# Substitutions in an antibody Fv against a bacterial cupin

The target is a bacterial protein with a cupin domain, a compact fold built from β-strands. The site consists mainly of neighboring loops and the strands that flank them, with a short helical stretch at one side.

Target sequence: MSEAVFFPDSALELEEIEPGKVSRKIRAHGGGLMAVEVFFKAGAIGYEHRHVHEQVCYCLEGEFVFTVEGESTTLRAGDSVFIKSSVLHGATCVVEGRLLDIFTPQREDFLKA

The binder is an antibody Fv with a heavy chain (HC) and a light chain (LC).

Starting design: VH: QVQLVQSGAEVKKPGASVKVSCKASGYTFTLYLMNWMRQAPGQGLEWMGWIAYINLRITYADKFQGRVTFTLDTSISTAYMELSRLRSDDTAVYYCAREGVLGGVSVLDYWGQGTLVTVSS VL: DVVMTQSPLSLPVTLGQPASISCRSSQSLVDKNGNSALHWYLQKPGQSPQLLIYLVSRRYSGVPDRFSGSGSGTDFTLKISRVEAEDVGVYYCMQANRSPATFGQGTKLEIK

Here is the predicted structure of the unmutated complex.
Amino acid sequence: MSEAVFFPDSALELEEIEPGKVSRKIRAHGGGLMAVEVFFKAGAIGYEHRHVHEQVCYCLEGEFVFTVEGESTTLRAGDSVFIKSSVLHGATCVVEGRLLDIFTPQREDFLKA
Amino acid sequence: QVQLVQSGAEVKKPGASVKVSCKASGYTFTLYLMNWMRQAPGQGLEWMGWIAYINLRITYADKFQGRVTFTLDTSISTAYMELSRLRSDDTAVYYCAREGVLGGVSVLDYWGQGTLVTVSS
Amino acid sequence: DVVMTQSPLSLPVTLGQPASISCRSSQSLVDKNGNSALHWYLQKPGQSPQLLIYLVSRRYSGVPDRFSGSGSGTDFTLKISRVEAEDVGVYYCMQANRSPATFGQGTKLEIK
């Protein structure tokens, strides 16, 4: 289990989620929080799914069509969305970019055993 | 090992209620949704809904709304499904299944062994 | 509701021979991104159902490569290239594109 409080970028691993299209980097985690940066090529899809974790998604760069419970909006740099526990959500990347996903509790399924 | 162990078979009369338990082990119980399904003899599996611990979110399939109740007891990692006002066409095997995210998609990755509920007069 | 129809319902197969199970939906299974949330499960005798294939063709971890899935729209197929004794059980398809999620009736695979 990690007890670190400092997460320098040079120590973080980039994980491919969908080769050539979607990758992620766990920026920081501890206690009840996890921050994950997700990188998308234009046209890449964050498939619709749901999970118990509450989530804030903040658009760092690019342009995304973000869908929550069937309602869609466009996120650009500086825009954010709150996702309630267990609601269906997904994203389509229109302009190559990055999303910052903040979860509570931690996405335990992203951590290596 | 992830494991879901359900309560034993039940025989009920029409108009009664049944409460099926599903005890989870091998994972953090509160971090996954729990789904309930059933299968009547000779029929396909039928989704009944799901429950999530965080903010206690629940969805019941429309067909069961008003007759089914999902609950959780996190102290013993157990989910419950209670179906009331039973009728003969509620005879089925009832399953619990954990819902996780795999490769970015939601799937039912682990299932209980099933609980036969027989409703007969 | 989307009706999922499996064929055949009973499938006796000789060891080492291929097997094929069909799953047909009453409505096209396409989400807004063109994906079909069509999954395959196996319940071996005396065991819990287990995930085999998700999203039409993606093999779940630990599932042998003799299992494959294909299809689009309304027609989907699970294939086993060479049936082994451990493959016996009941196979289910499931769609999650439309609420409520619905399953096929099951296909019982047996060694003859």
């Amino acid at each position: 289990m990690s007890e670190a409080v400092f997460f320098p970028d040079s120590a973080l691993e980039l994980e491919e989620i969908e080769p050539g299209k979607v990758s992620r980097k766990i920026r920081a985690h501890g206690g009840g929080l996890m921050a994950v940066e997700v990188f998308f090529k234009a046209g890449a899809i964050g498939y619709e799914h749901r999970h118990v974790h509450e989530q804030v998604c903040y658009c760092l760069e690019g342009e995304f069509v973000f869908t929550v419970e069937g309602e869609s909006t466009t996120l650009r740099a500086g825009d954010s969305v709150f996702i309630k526990s267990s609601v269906l959500h997904g994203a389509t990347c229109v302009v190559e970019g990055r999303l910052l996903d903040i979860f509570t509790p931690q996405r335990e399924d992203f951590l290596k055993a | 090992q992830v494991q879901l162990v359900q309560s034993g078979a039940e025989v009920k009369k029409p108009g009664a209620s049944v409460k099926v338990s599903c005890k989870a082990s091998g994972y953090t119980f509160t971090l996954y949704l729990m789904n309930w399904m059933r299968q009547a003899p000779g029929q396909g599996l039928e989704w009944m809904g799901w429950i999530a611990y965080i903010n206690l979110r629940i969805t019941y399939a429309d067909k069961f709304q008003g007759r089914v109740t999902f609950t959780l007891d996190t102290s013993i990692s157990t989910a419950y499904m209670e179906l009331s006002r039973l009728r003969s066409d509620d005879t089925a095997v009832y399953y619990c299944a954990r819902e996780g995210v795999l490769g970015g998609v939601s799937v039912l990755d682990y299932w209980g062994q099933g609980t036969l509920v027989t409703v007969s007069s | 509701d989307v009706v999922m129809t499996q064929s055949p319902l009973s499938l006796p197969v000789t060891l080492g021979q291929p097997a094929s199970i069909s799953c047909r939906s009453s409505q096209s299974l396409v989400d807004k991104n063109g994906n079909s949330a069509l999954h395959w499960y196996l319940q071996k005798p005396g065991q819990s159902p287990q995930l085999l294939i998700y999203l039409v063709s993606r093999r779940y971890s630990g599932v042998p490569d003799r299992f494959s899935g294909s299809g689009s729209g309304t027609d989907f197929t699970l294939k086993i290239s060479r049936v082994e004794a451990e493959d016996v059980g009941v196979y289910y398809c499931m769609q999650a594109n439309r609420s409520p999620a619905t399953f096929g009736q099951g296909t019982k695979l047996e060694i003859k």

Numbering is sequential along each chain. Binder residues carry HC or LC, and residues without a prefix belong to the target. Each candidate is compared with the parent, the best design up to that point. All structures and outcomes here are computed predictions, untested by experiment.

## 1. HC I54→T

With HC I54→T in CDR-H2, predicted binding is essentially unchanged. The isoleucine rests against the target's V52, S85 and P105 and makes a backbone hydrogen bond to S85. Threonine still touches S85, loses P105 and hydrogen-bonds to the V52 backbone instead. The new polar contact may offset what is lost. The parent keeps isoleucine.

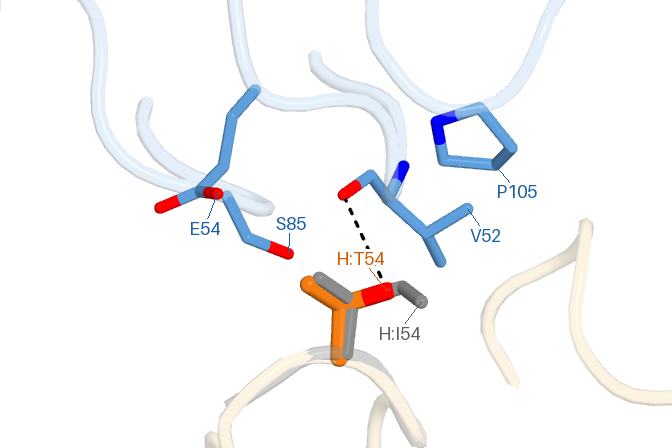
HC I54→T, with the old side chain in gray, the new one in orange, and target residues V52, E54, S85 and P105 in blue. In every panel, a dashed line is a polar contact in that particular model; the discussion ignores those that don't recur across predictions.

## 2. HC Y32→H

The candidate carrying HC Y32→H in CDR-H1 is predicted to bind worse. The tyrosine only grazes V52 and D109, and the histidine variant cannot be placed reliably on the target. Such light contacts do not explain the loss, though the larger ring may support its own loop. Tyrosine stays.

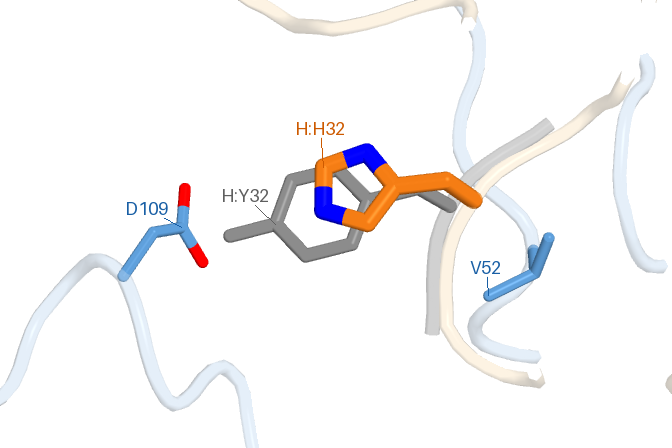
HC Y32→H beside target residues V52 and D109.

## 3. HC L33→Y

HC L33→Y, also in CDR-H1, is predicted to destabilize the complex severely. The leucine sits in the middle of the site, against R50, H51, V52 and S86, whereas the tyrosine variant has no well-defined binding mode. A space enclosed by two target loops probably cannot take a long, rigid ring, and leucine is retained.

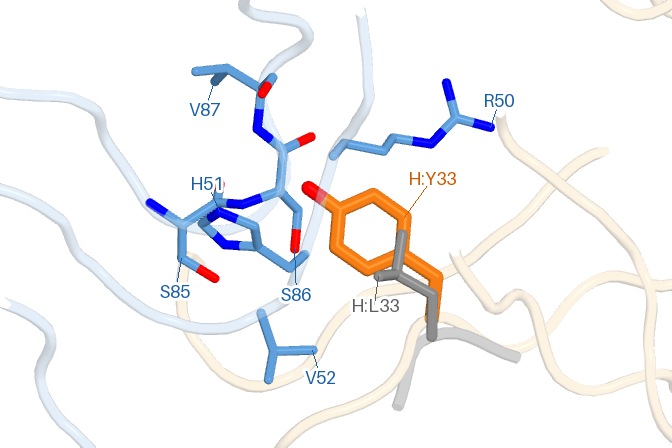
HC L33→Y, laid onto the parent's pose, with target residues R50, H51, V52 and S86.

## 4. HC R57→N

Predicted binding is sharply reduced by HC R57→N in CDR-H2. Arginine lies along S85 and S86 and hydrogen-bonds to the S85 backbone. With asparagine, the modelled complex is uncertain. An amide can also donate a hydrogen bond, but this one is probably too short to reach the loop and cover it. The parent keeps arginine.

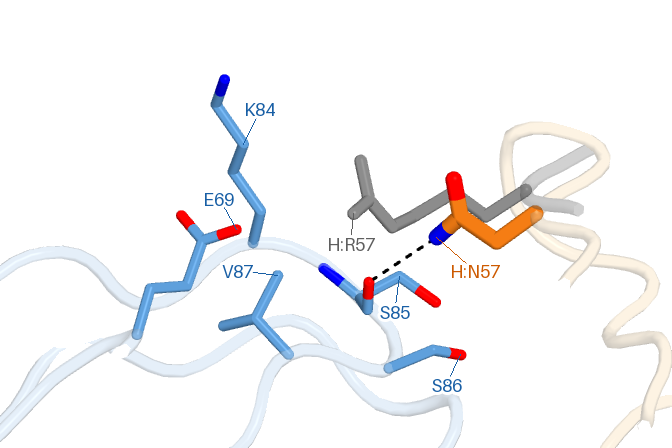
HC R57→N with target residues K84, S85, S86 and V87.

## 5. HC V105→A

The CDR-H3 substitution HC V105→A leaves predicted binding about the same. Valine leans on Y47, while alanine gives up that contact and merely brushes H49. This piece of hydrophobic packing seems to contribute little, and the substitution is not carried forward.

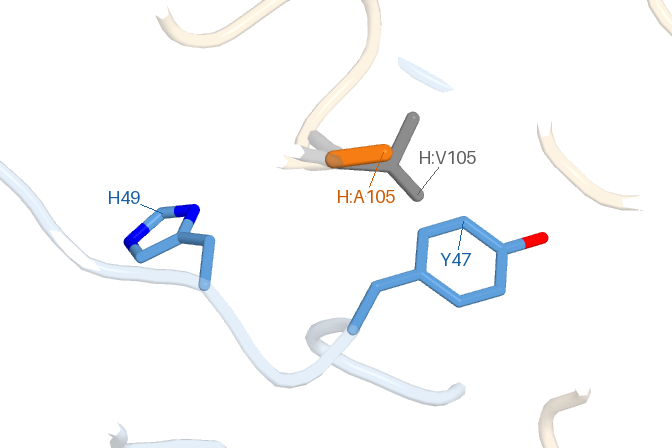
HC V105→A near target residues Y47 and H49.

## 6. HC I54→L

With HC I54→L, the Fv is predicted to bind more tightly. Leucine keeps contact with V52 and S85 and trades P105 for the target's E54. The backbone hydrogen bond to S85 goes, as does the contact between HC L31 and V52.

Isoleucine and threonine both branch at the β-carbon and fare alike, so moving the branch outward may fit this surface better. This candidate becomes the parent.

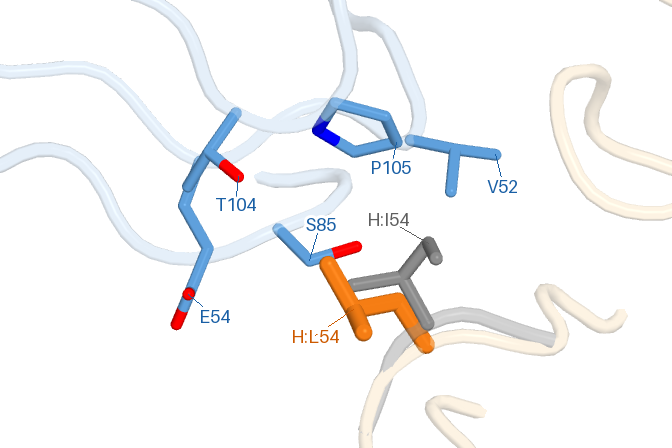
HC I54→L among target residues V52, E54, S85 and P105.

## 7. HC V105→Q

HC V105→Q is computed to be strongly unfavorable. The parent's valine contacts Y47, but no dependable arrangement emerges with glutamine. Since alanine is tolerated, losing that contact is unlikely to be the cause. More plausibly, a longer polar side chain is hard to accommodate here. Valine remains.

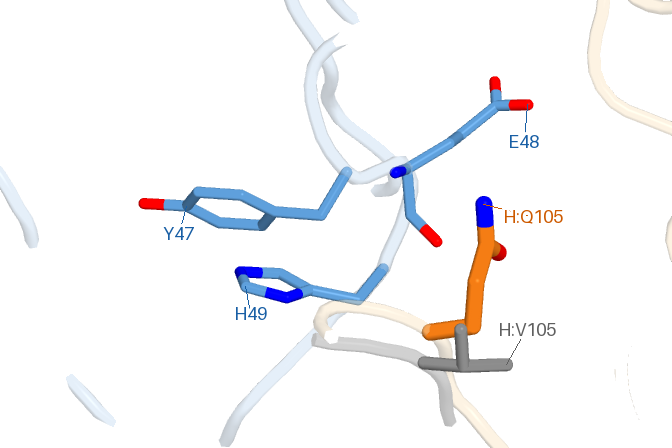
HC V105→Q beside target residues Y47, E48 and H49.

## 8. HC G104→V

The candidate with HC G104→V in CDR-H3 is predicted to bind about as well as the parent. The backbone hydrogen bond to H49 survives, and the new side chain meets E18 and Y47. Meanwhile HC V105 loses its contact with Y47, so gain and loss may cancel. The parent keeps glycine.

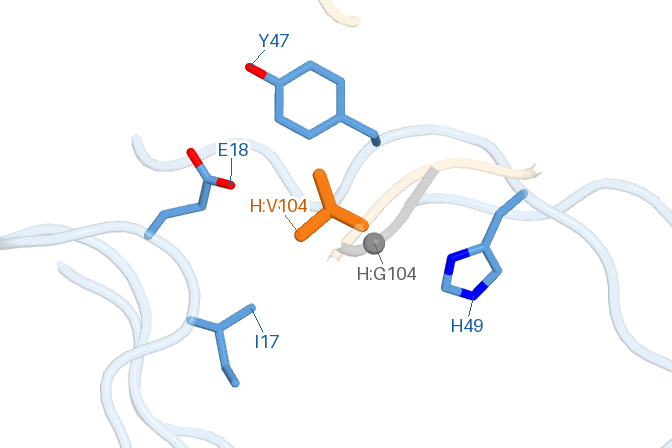
HC G104→V with target residues I17, E18, Y47 and H49.

## 9. HC A52→M

HC A52→M in CDR-H2 gives a candidate predicted to bind far more weakly. Alanine makes only glancing contact with V52 and S86, and the methionine variant has no trustworthy placement. Light contact need not mean spare room, and a small residue may be what lets the target loops approach. Alanine stays.

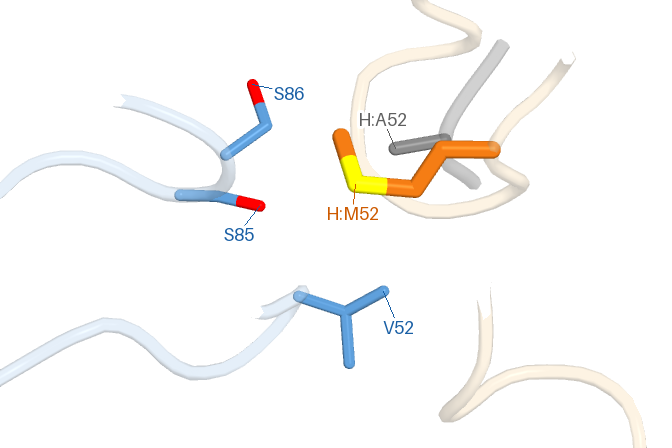
HC A52→M near target residues V52, S85 and S86.

## 10. HC S106→E

Predicted binding is greatly reduced with HC S106→E in CDR-H3. Serine sits against H49 and hydrogen-bonds to the R50 backbone, while the glutamate variant yields no convincing complex. Glutamate adds bulk, cannot donate a hydrogen bond as the hydroxyl can, and may bring negative charge close to E48. Any of these could contribute, and the substitution is dropped.

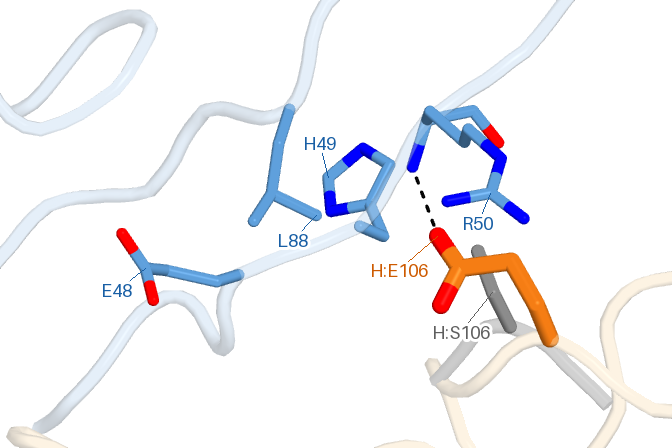
HC S106→E with target residues E48, H49, R50 and L88.

## 11. HC S106→D

The shorter acid, HC S106→D, is predicted to destabilize the complex greatly. No reliable interface appears in place of the serine's contacts with H49 and R50. Glutamate's length alone therefore seems an insufficient explanation, and the position probably needs a small, neutral hydrogen-bond donor. Serine is retained.

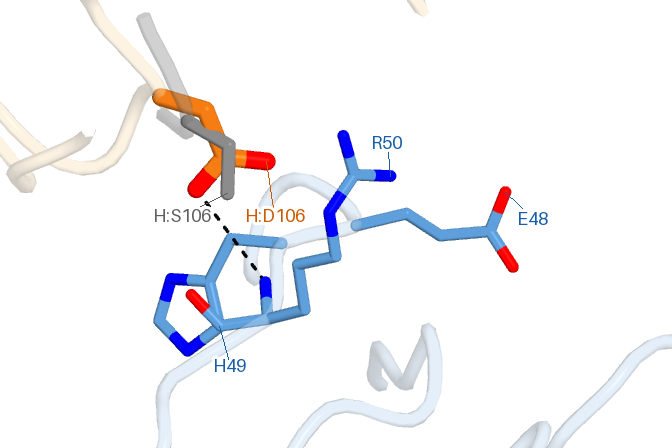
HC S106→D beside target residues E48, H49 and R50.

## 12. HC E99→D

With HC E99→D in CDR-H3, the Fv is predicted to bind far worse. Glutamate forms a salt bridge with R50, and with aspartate the Fv's position on the target becomes uncertain. The charge is the same but the side chain is one methylene shorter, which suggests that the bridge depends on reach. The parent keeps glutamate.

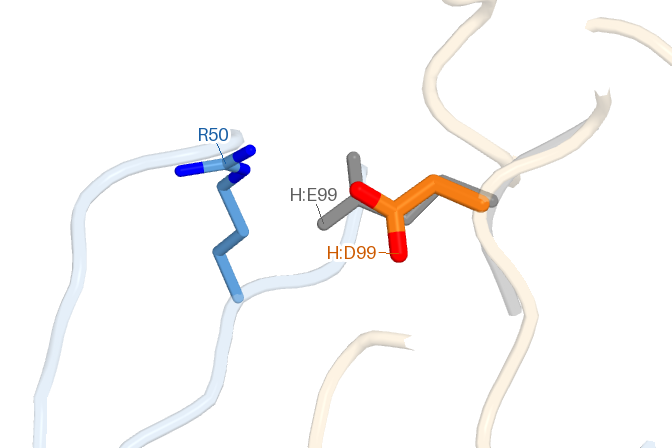
HC E99→D, laid onto the parent's pose, with target residue R50.

## 13. LC A96→L

LC A96→L in CDR-L3 is computed to be favorable. Alanine has no consistent contact with the target, and leucine only just reaches R50. Around it, LC N97 gains a contact with L88, while HC L33 loses its contact with R50. The benefit may be indirect, with the larger side chain settling CDR-L3 against the target. This candidate is the new parent.

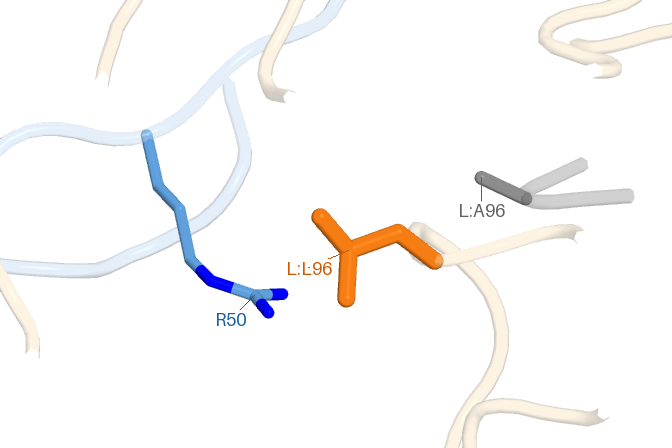
LC A96→L near target residue R50.

## 14. LC N97→G

Next door, LC N97→G reduces predicted binding. Asparagine rests on L88, which glycine hardly reaches. HC L33 regains R50, but LC R58 loses both its hydrogen bond and its packing with Y47. Removing the side chain probably costs direct contact and may also loosen the light chain's seating. Asparagine stays.

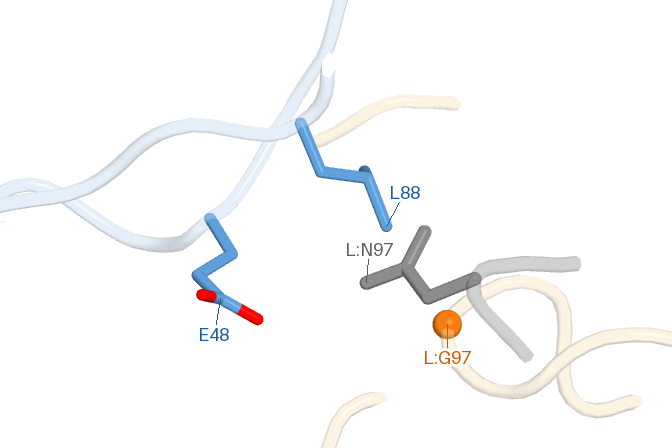
LC N97→G with target residues E48 and L88.

## 15. LC N33→Q

Predicted binding is improved by LC N33→Q in CDR-L1. Asparagine contacts I45 and A91 and hydrogen-bonds to T92. Glutamine keeps I45 and A91, adds G90 and moves its hydrogen bond to T67, so the extra methylene seems to suit these strands. LC D31 also stops pressing against E48, which may ease repulsion, although the two acids remain close. The substitution is carried forward.

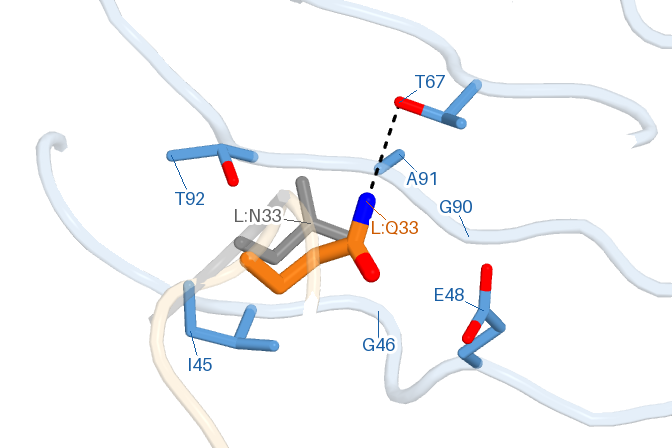
LC N33→Q among target residues I45, T67, G90, A91 and T92.

## The best design and what the target wants

The best design combines HC I54→L, LC A96→L and LC N33→Q. It is predicted to bind far better than the starting Fv, and its interface is modelled with confidence.

Final design: VH: QVQLVQSGAEVKKPGASVKVSCKASGYTFTLYLMNWMRQAPGQGLEWMGWIAYLNLRITYADKFQGRVTFTLDTSISTAYMELSRLRSDDTAVYYCAREGVLGGVSVLDYWGQGTLVTVSS VL: DVVMTQSPLSLPVTLGQPASISCRSSQSLVDKQGNSALHWYLQKPGQSPQLLIYLVSRRYSGVPDRFSGSGSGTDFTLKISRVEAEDVGVYYCMQLNRSPATFGQGTKLEIK

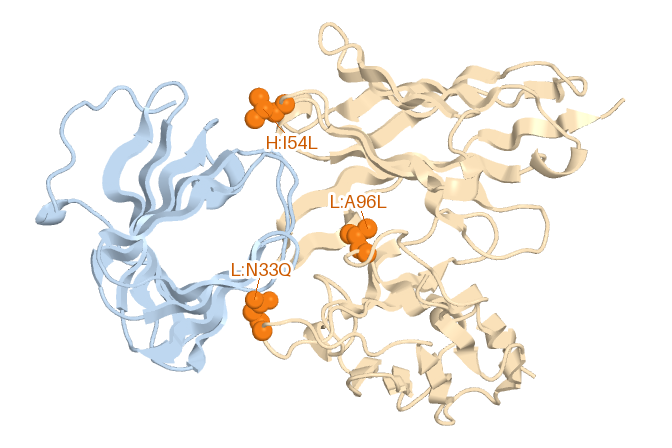
The final complex, with the target in pale blue, the binder in pale orange and the side chains that differ from the start as orange spheres.

At the center of the site, the predictions favor closely matched size and reach. They call for glutamate at HC 99 to pair with R50, serine at HC 106 for the R50 backbone, and arginine at HC 57 for the S85 backbone. Against V52 and S86, they prefer leucine at HC 33 and a small residue at HC 52.

Around this core, they favor leucine at HC 54 and LC 96, asparagine at LC 97 against L88, and glutamine at LC 33 reaching T67. They also prefer tyrosine to histidine at HC 32. HC 104 accepts glycine or valine, and HC 105 valine or alanine.

The predictions argue against extra bulk at HC 33 or HC 52, shorter side chains at HC 57 or HC 99, acids at HC 106, glutamine at HC 105 and glycine at LC 97.